User: The target is chorismate mutase from Legionellaceae.

Target sequence: MPTIEQLREQIKNIDHDIIRFIALRQDLCKKMGALKRKAGKQIIDLEQEKKNFEYYESLSNEYSIDPKFIARLFKLIIINSRIIQQQKIQKVDSS

Starting minibinder: STNQALFVIILAEIYVRDGEVSPEDAKELDKLLDEVEYRFQKWEDAVQNGDSKEVQDKNFDELVAAFEELAKAAAEALARALQ

Modelled complex:
Amino acid sequence: MPTIEQLREQIKNIDHDIIRFIALRQDLCKKMGALKRKAGKQIIDLEQEKKNFEYYESLSNEYSIDPKFIARLFKLIIINSRIIQQQKIQKVDSS
Amino acid sequence: STNQALFVIILAEIYVRDGEVSPEDAKELDKLLDEVEYRFQKWEDAVQNGDSKEVQDKNFDELVAAFEELAKAAAEALARALQ
């Protein structure tokens, strides 16, 4: 049976991994946005977003986590990606 | 930075789900989250409708401000939860 201190340490390590994987995801999203701009494609792809949220729901059910909570977290992550991507467009256009 | 804001917001939402945040802070965070989602929808609609650059930029600036306000509230909620 783990102690409270051991659980706190395990949670801290998981929090670190969560932050690390979000950072990696957002970096991949930046690269995707750059490729879409070069190809003349819109960054917003509603059909792909629908598929992504279906996937998040499936994973949430697999791990017995509230899918509404997970969807809200991913929406925040996506909004952040759109903000960063839009700021890059504005920076490029102003130079 | 917006990435820093994202991480603080995500952590605060996890703390809300775990019951580590006061009911008052949880309600404020939910309100500000709704505002961010509303401002995002307004900006996204302006882009898709082909509204003027001025309208798109205004809506985008409002979204960024809402996101930063959420991040500030999230940081304060986390600070209180850690006392």

Expert: All structures and outcomes here come from prediction, not measurement.

User: What does I10F/V36F do?

Expert: Predicted binding is reduced. In binder helix 1, Phe10 keeps Ile10's contacts with target Leu73 and Leu76 and adds Ile22 and Ile77. In helix 2, Phe36 reaches beyond target Ile79 to Lys75 and Leu76. However, binder Leu33, Phe40 and Trp43 each lose a contact, so the added bulk may shift helix 2. The start remains the working design.

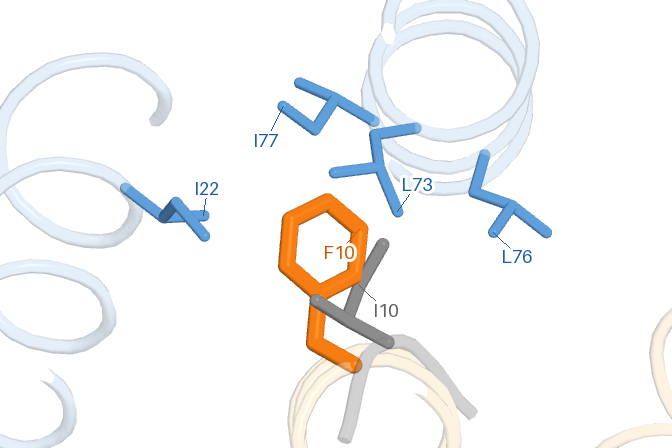
I10F, with the old side chain gray, the new one orange, and target Ile22, Leu73, Leu76 and Ile77 blue. In every panel, a dashed line is a polar contact in that particular model; only those that persist from model to model count as bonds in the text.

User: What about L6F/E44R/F60Y?

Expert: Predicted affinity is lower, and the variant is dropped. Binder Phe6, in helix 1, trades target Gln26 for Ile22. Arg44, in helix 2, pairs with target Glu49 but gives up the Arg82 salt bridge and the Ile44 contact. Tyr60, in helix 3, hydrogen-bonds to the backbone of target Ile83 but leaves Gln87 and Gln90. Any of these trades could be responsible.

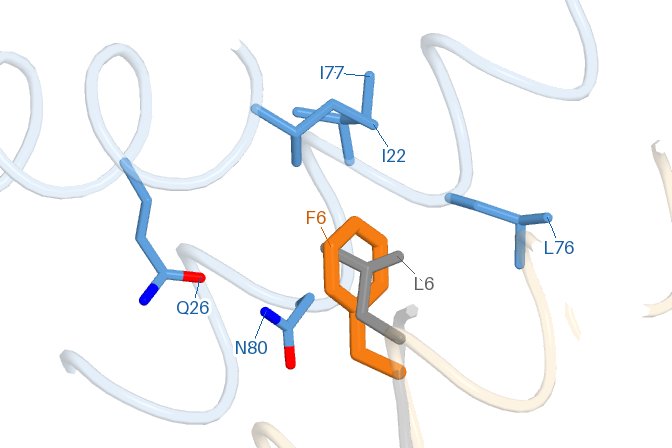
L6F beside target Ile22, Gln26, Leu76, Ile77 and Asn80.

User: And I9F/F60A?

Expert: The predicted effect is strongly negative. Binder position 9, in helix 1, meets target Leu76 with either side chain. Binder Phe60, though, lies across target Ile83, Gln86, Gln87 and Gln90, and alanine reaches only Gln86. The salt bridges from binder Asp34 and Glu37 to target Arg72 also disappear. Losing the ring probably contributes, and neither substitution is kept.

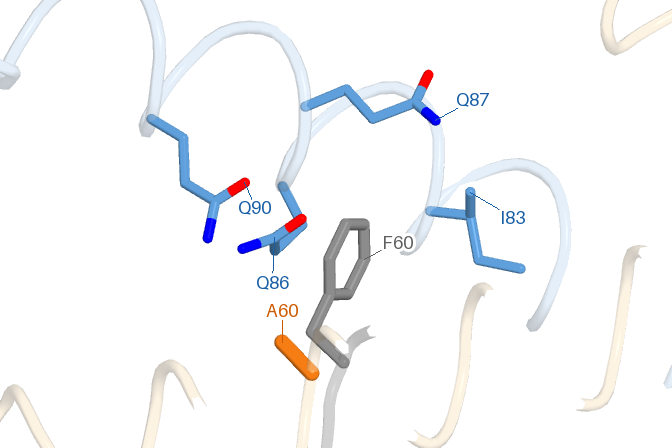
F60A with target Ile83, Gln86, Gln87 and Gln90.

User: How does F60M/F67I fare?

Expert: It is predicted to weaken binding, so both helix 3 phenylalanines stay. Met60 retains only target Ile83 and Gln86. Phe67 rests against target Ile79, Asn80 and Ile83, whereas Ile67 just grazes the two isoleucines. Broad rings may cover this stretch of target helix better than aliphatic chains do.

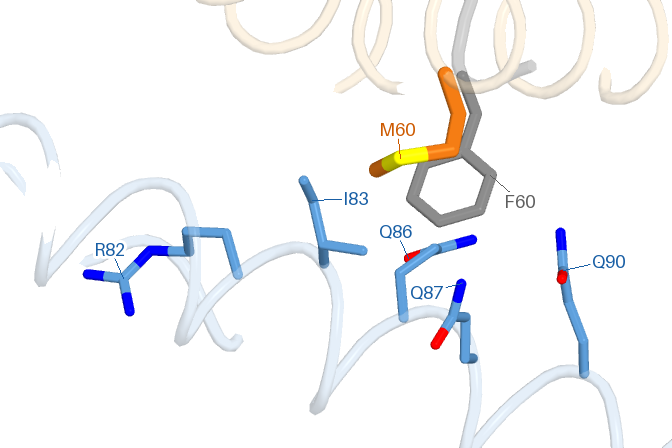
F60M near target Arg82, Ile83, Gln86, Gln87 and Gln90.

User: What happens with T2V/D30Y/F40M?

Expert: Predicted binding is reduced, and the working design stands. In the binder's opening loop, Thr2 makes a backbone hydrogen bond with target Asn80 and sits against Ile83 and Ile84, all of which Val2 only brushes. In helix 2, neutral Tyr30 cannot replace Asp30's salt bridge to target Arg72. Met40 preserves Phe40's contacts with target Ile79 and Arg82, making the other two substitutions likelier causes.

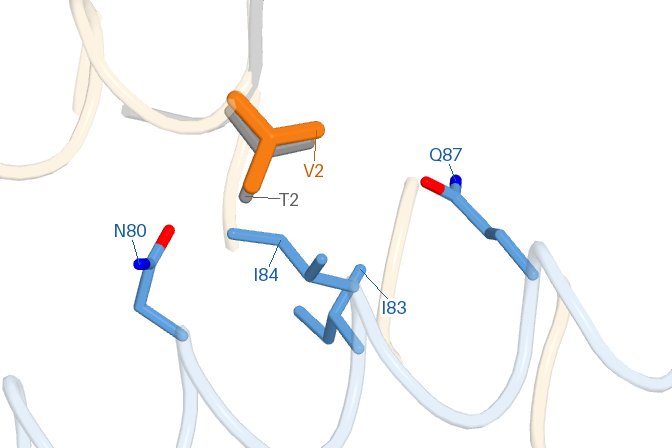
T2V alongside target Asn80, Ile83, Ile84 and Gln87.

User: What about E13L/D34W/W43D?

Expert: Predicted binding is essentially unchanged, so nothing carries forward. In binder helix 1, Leu13 loses Glu13's contact with target Leu73 and skims Leu76. In helix 2, Trp34 forfeits the salt bridge to target Arg72 and finds no steady partner. Asp43 hardly reaches target Arg82, where Trp43 meets both Arg82 and Gln86. Either these contacts matter little, or gains elsewhere, such as binder Asn3 against target Gln26, compensate.

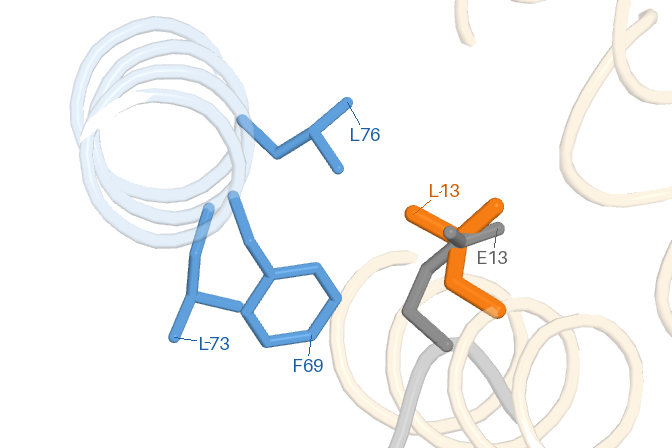
E13L with target Phe69, Leu73 and Leu76.

User: And E44L/F60A?

Expert: The predicted effect is negative, and the pair is discarded. Binder Leu44 still touches target Ile44 and removes a like charge near Glu49, but it cannot form the Arg82 salt bridge. Binder Ala60 has only a glancing contact with target Gln86. Every variant replacing Phe60 has fared worse, which implicates the ring without isolating it.

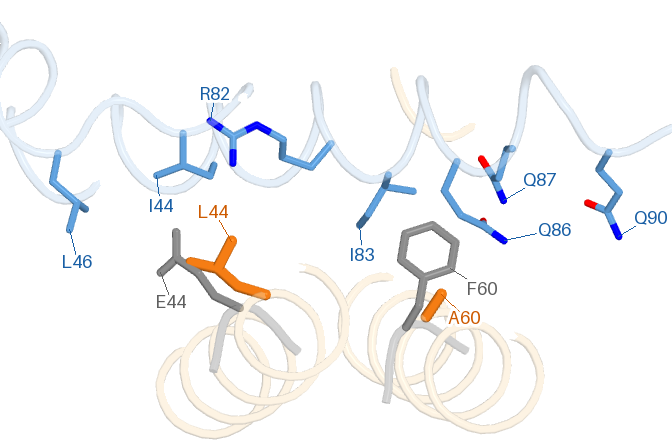
E44L/F60A among target Ile44, Arg82, Ile83, Gln86, Gln87 and Gln90.

User: What does I9V/E13D do?

Expert: Predicted affinity is about the same. Each binder side chain shortens by one carbon and keeps its chemistry, with Val9 still on target Leu76 and Asp13 on target Leu73. The extra length seems dispensable, but the working design stays as it is.

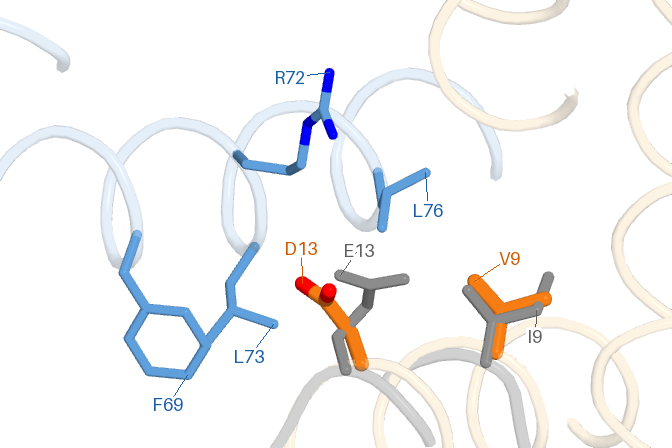
I9V/E13D beside target Phe69, Arg72, Leu73 and Leu76.

User: How about V36M/L63I?

Expert: This variant has lower predicted affinity and is set aside. Binder Met36 adds target Leu76 to its Ile79 contact. In helix 3, Leu63 leans on target Ile83, while the beta-branched Ile63 merely grazes Ile79. Binder Phe60 also loses target Gln87 and Gln90. The side chains remain hydrophobic, so shape is the likely problem.

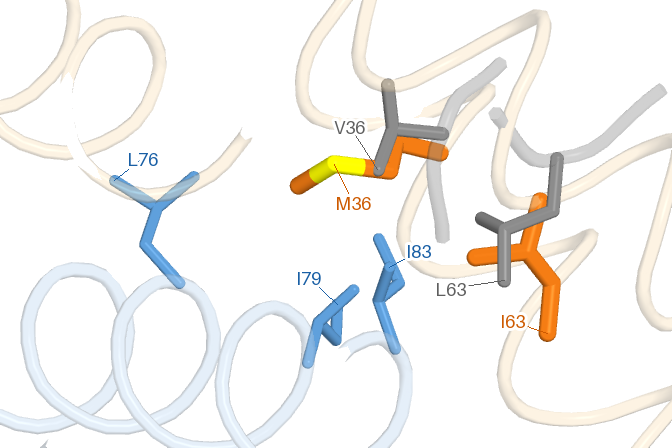
V36M/L63I with target Leu76, Ile79 and Ile83.

User: What comes of T2H/F40E?

Expert: The predicted effect is roughly neutral, and neither substitution is adopted. Binder His2 keeps target Ile84 but loses Ile83 and the hydrogen bond with Asn80. Binder Glu40 stays against target Ile79 and forms a salt bridge with Arg82, which phenylalanine cannot do. A gain there may cancel a loss in the loop.

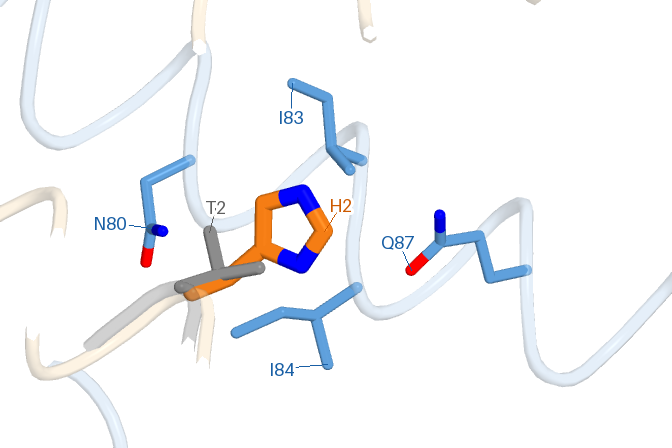
T2H near target Asn80, Ile83, Ile84 and Gln87.

User: And L6S/F40D?

Expert: Predicted binding is improved, and this becomes the working design. Binder Ser6 gives up Leu6's contacts with target Gln26, Leu76 and Ile77 but hydrogen-bonds to Asn80. Binder Asp40 holds on to target Ile79 and gains a salt bridge with Arg82. Nearby, binder Trp43 and Glu44 pick up target Ile44 and Leu46, respectively. An acid facing the arginine plausibly helps, though the two substitutions cannot be separated.

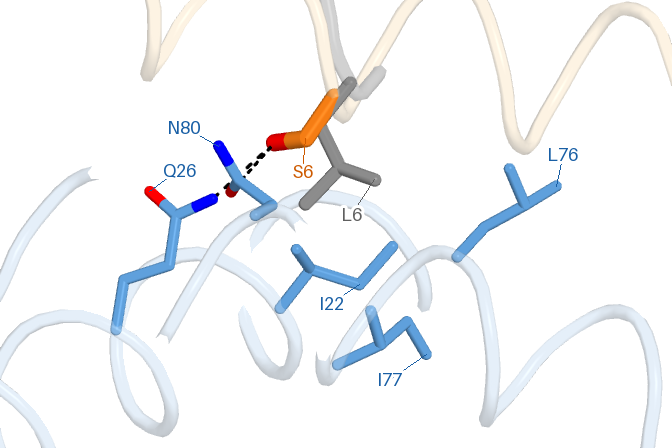
L6S with target Ile22, Gln26, Leu76, Ile77 and Asn80.

User: What about L33F/Q48M?

Expert: Predicted affinity is higher, so both helix 2 substitutions join the working design. Phe33 meets target Arg72 and Leu76, as Leu33 does. Gln48 touches only target Leu46, whereas Met48 spans Ile44 and Leu46, a hydrophobic pair that should suit methionine. Binder Glu13 also gains a salt bridge with target Arg72, while binder Thr2 loses its hydrogen bond. Either substitution could supply the benefit.

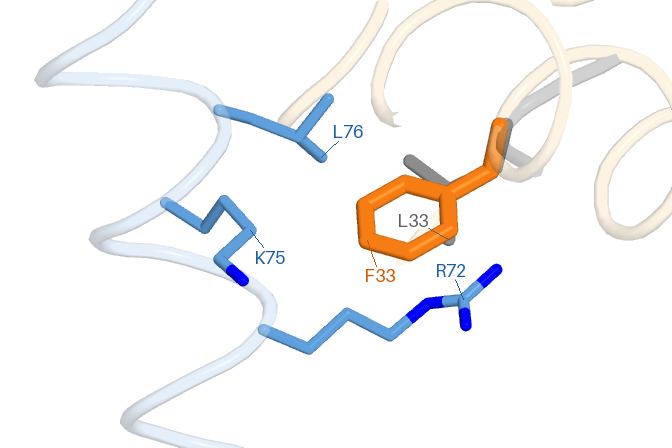
L33F against target Arg72, Lys75 and Leu76.

User: How does S6L/R17K/D34N fare?

Expert: It is predicted to strengthen binding, and all three carry forward. Restored binder Leu6 exchanges serine's hydrogen bonds for packing against target Ile22, Gln26, Leu76, Ile77 and Asn80. In helix 1, Lys17 preserves Arg17's salt bridge to target Asp66 and its contact with Phe69. Binder position 34 has no stable partner before or after. Leucine filling a largely hydrophobic site is the likeliest explanation, which suggests the earlier L6S/F40D gain owes more to Asp40.

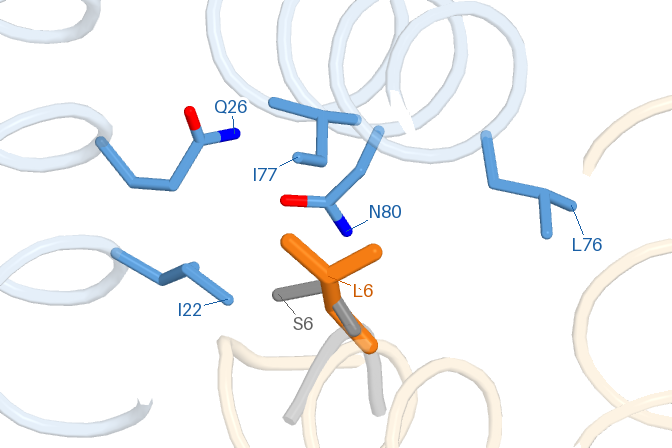
S6L among target Ile22, Gln26, Leu76, Ile77 and Asn80.

User: What does F7R/D30A/F67L do?

Expert: It leaves predicted binding about unchanged and is not kept. In binder helix 1, Arg7 retains Phe7's contacts with target Ile19 and Ala23, loses Ile22 and hydrogen-bonds to Gln26. Binder Ala30 drops the salt bridge to target Arg72, and Leu67 only brushes target Asn80 and Ile83. New contacts from binder Thr2 and Asn3 may offset these losses.

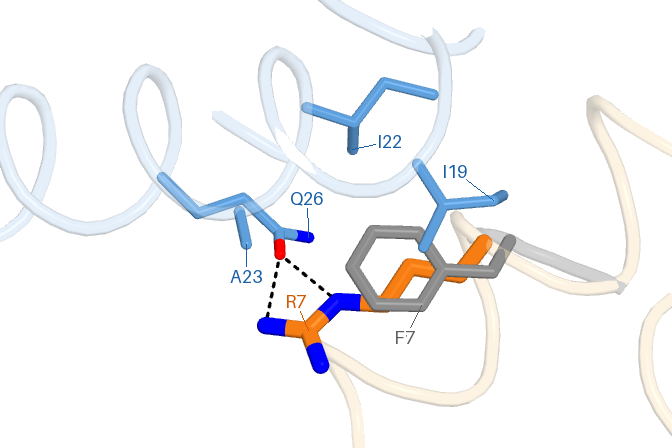
F7R beside target Ile19, Ile22, Ala23 and Gln26.

User: And F7Y/E13K?

Expert: The predicted effect is negative, so the working design holds. Binder Tyr7 keeps target Ile19 and Ile22 but loses Ala23. Lys13 puts a positive charge beside target Arg72, where Glu13 makes a salt bridge. Binder Asn34 and Glu37 now engage that arginine, but Phe33 leaves it. Repulsion is a plausible cause, consistent with the earlier tolerance of leucine and aspartate at position 13.

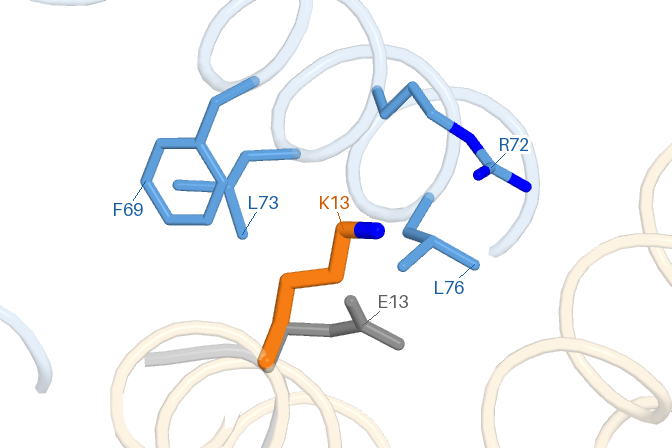
E13K with target Phe69, Arg72, Leu73 and Leu76.

User: What about S1N/F33V/E62Q?

Expert: Predicted affinity is much the same, and the variant is not adopted. Binder positions 1, in the loop, and 62, in helix 3, make no lasting target contact either way. Val33 still reaches target Arg72 and Leu76, although binder Leu6 and Ile10 lose touch with Leu76. The ring at 33 appears unnecessary, hinting that Met48 matters more in L33F/Q48M.

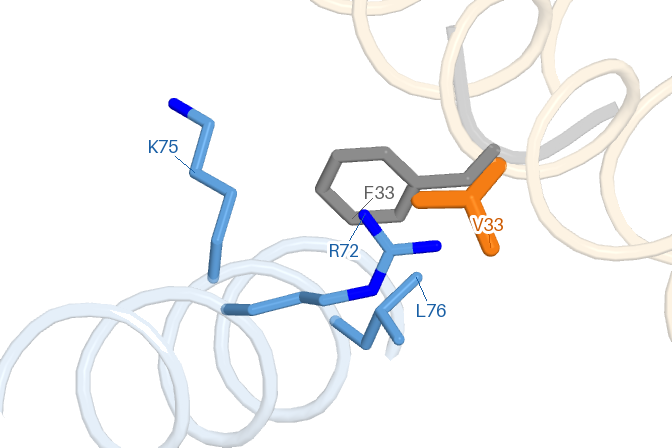
F33V near target Arg72, Lys75 and Leu76.

User: Which design is best overall?

Expert: It is the working design carrying R17K/L33F/D34N/F40D/Q48M, with Leu6 back in place. Its predicted binding is greatly improved over the start, and its interface is modelled with confidence.

Final sequence: STNQALFVIILAEIYVKDGEVSPEDAKELDKLFNEVEYRDQKWEDAVMNGDSKEVQDKNFDELVAAFEELAKAAAEALARALQ

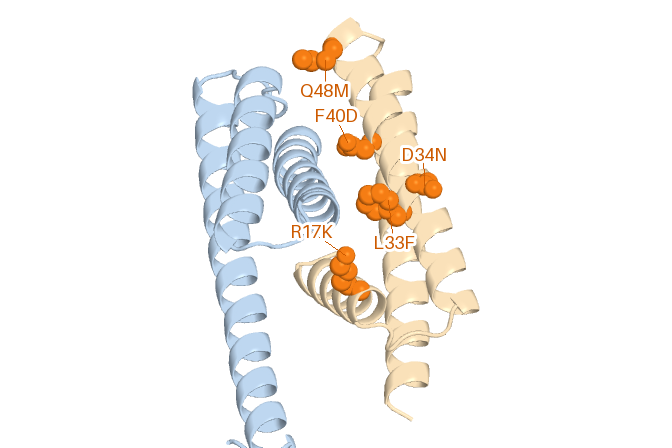
The final complex, with the target pale blue, the binder pale orange and side chains that differ from the start as orange spheres.

User: What does this target want from a binder?

Expert: The predictions favor a hydrophobic center bordered by complementary charges, although each position's role is inferred from combined substitutions. Binder Leu6, Phe7, Ile9 and Ile10 cover the patch formed by target Ile19, Ile22, Leu73, Leu76 and Ile77. Binder Phe60, Leu63 and Phe67 gather around target Ile83, with the strongest case for phenylalanine at 60. A hydrophobic side chain such as Met48 extends the interface over target Ile44 and Leu46.

Around that center, the favored design sets acids at binder 40 and 44 against target Arg82, acids at 13 and 30 against target Arg72, and a base at 17 against target Asp66. Not every salt bridge seems essential, and binder positions 33 and 34 accept quite different side chains.

The predictions disfavor variants that replace binder Phe60, enlarge Val36, swap Leu63 for isoleucine, remove the acid at 44 or put a positive charge at 13. Added bulk alone does not reliably raise predicted affinity, since a new contact can come at the cost of neighboring ones.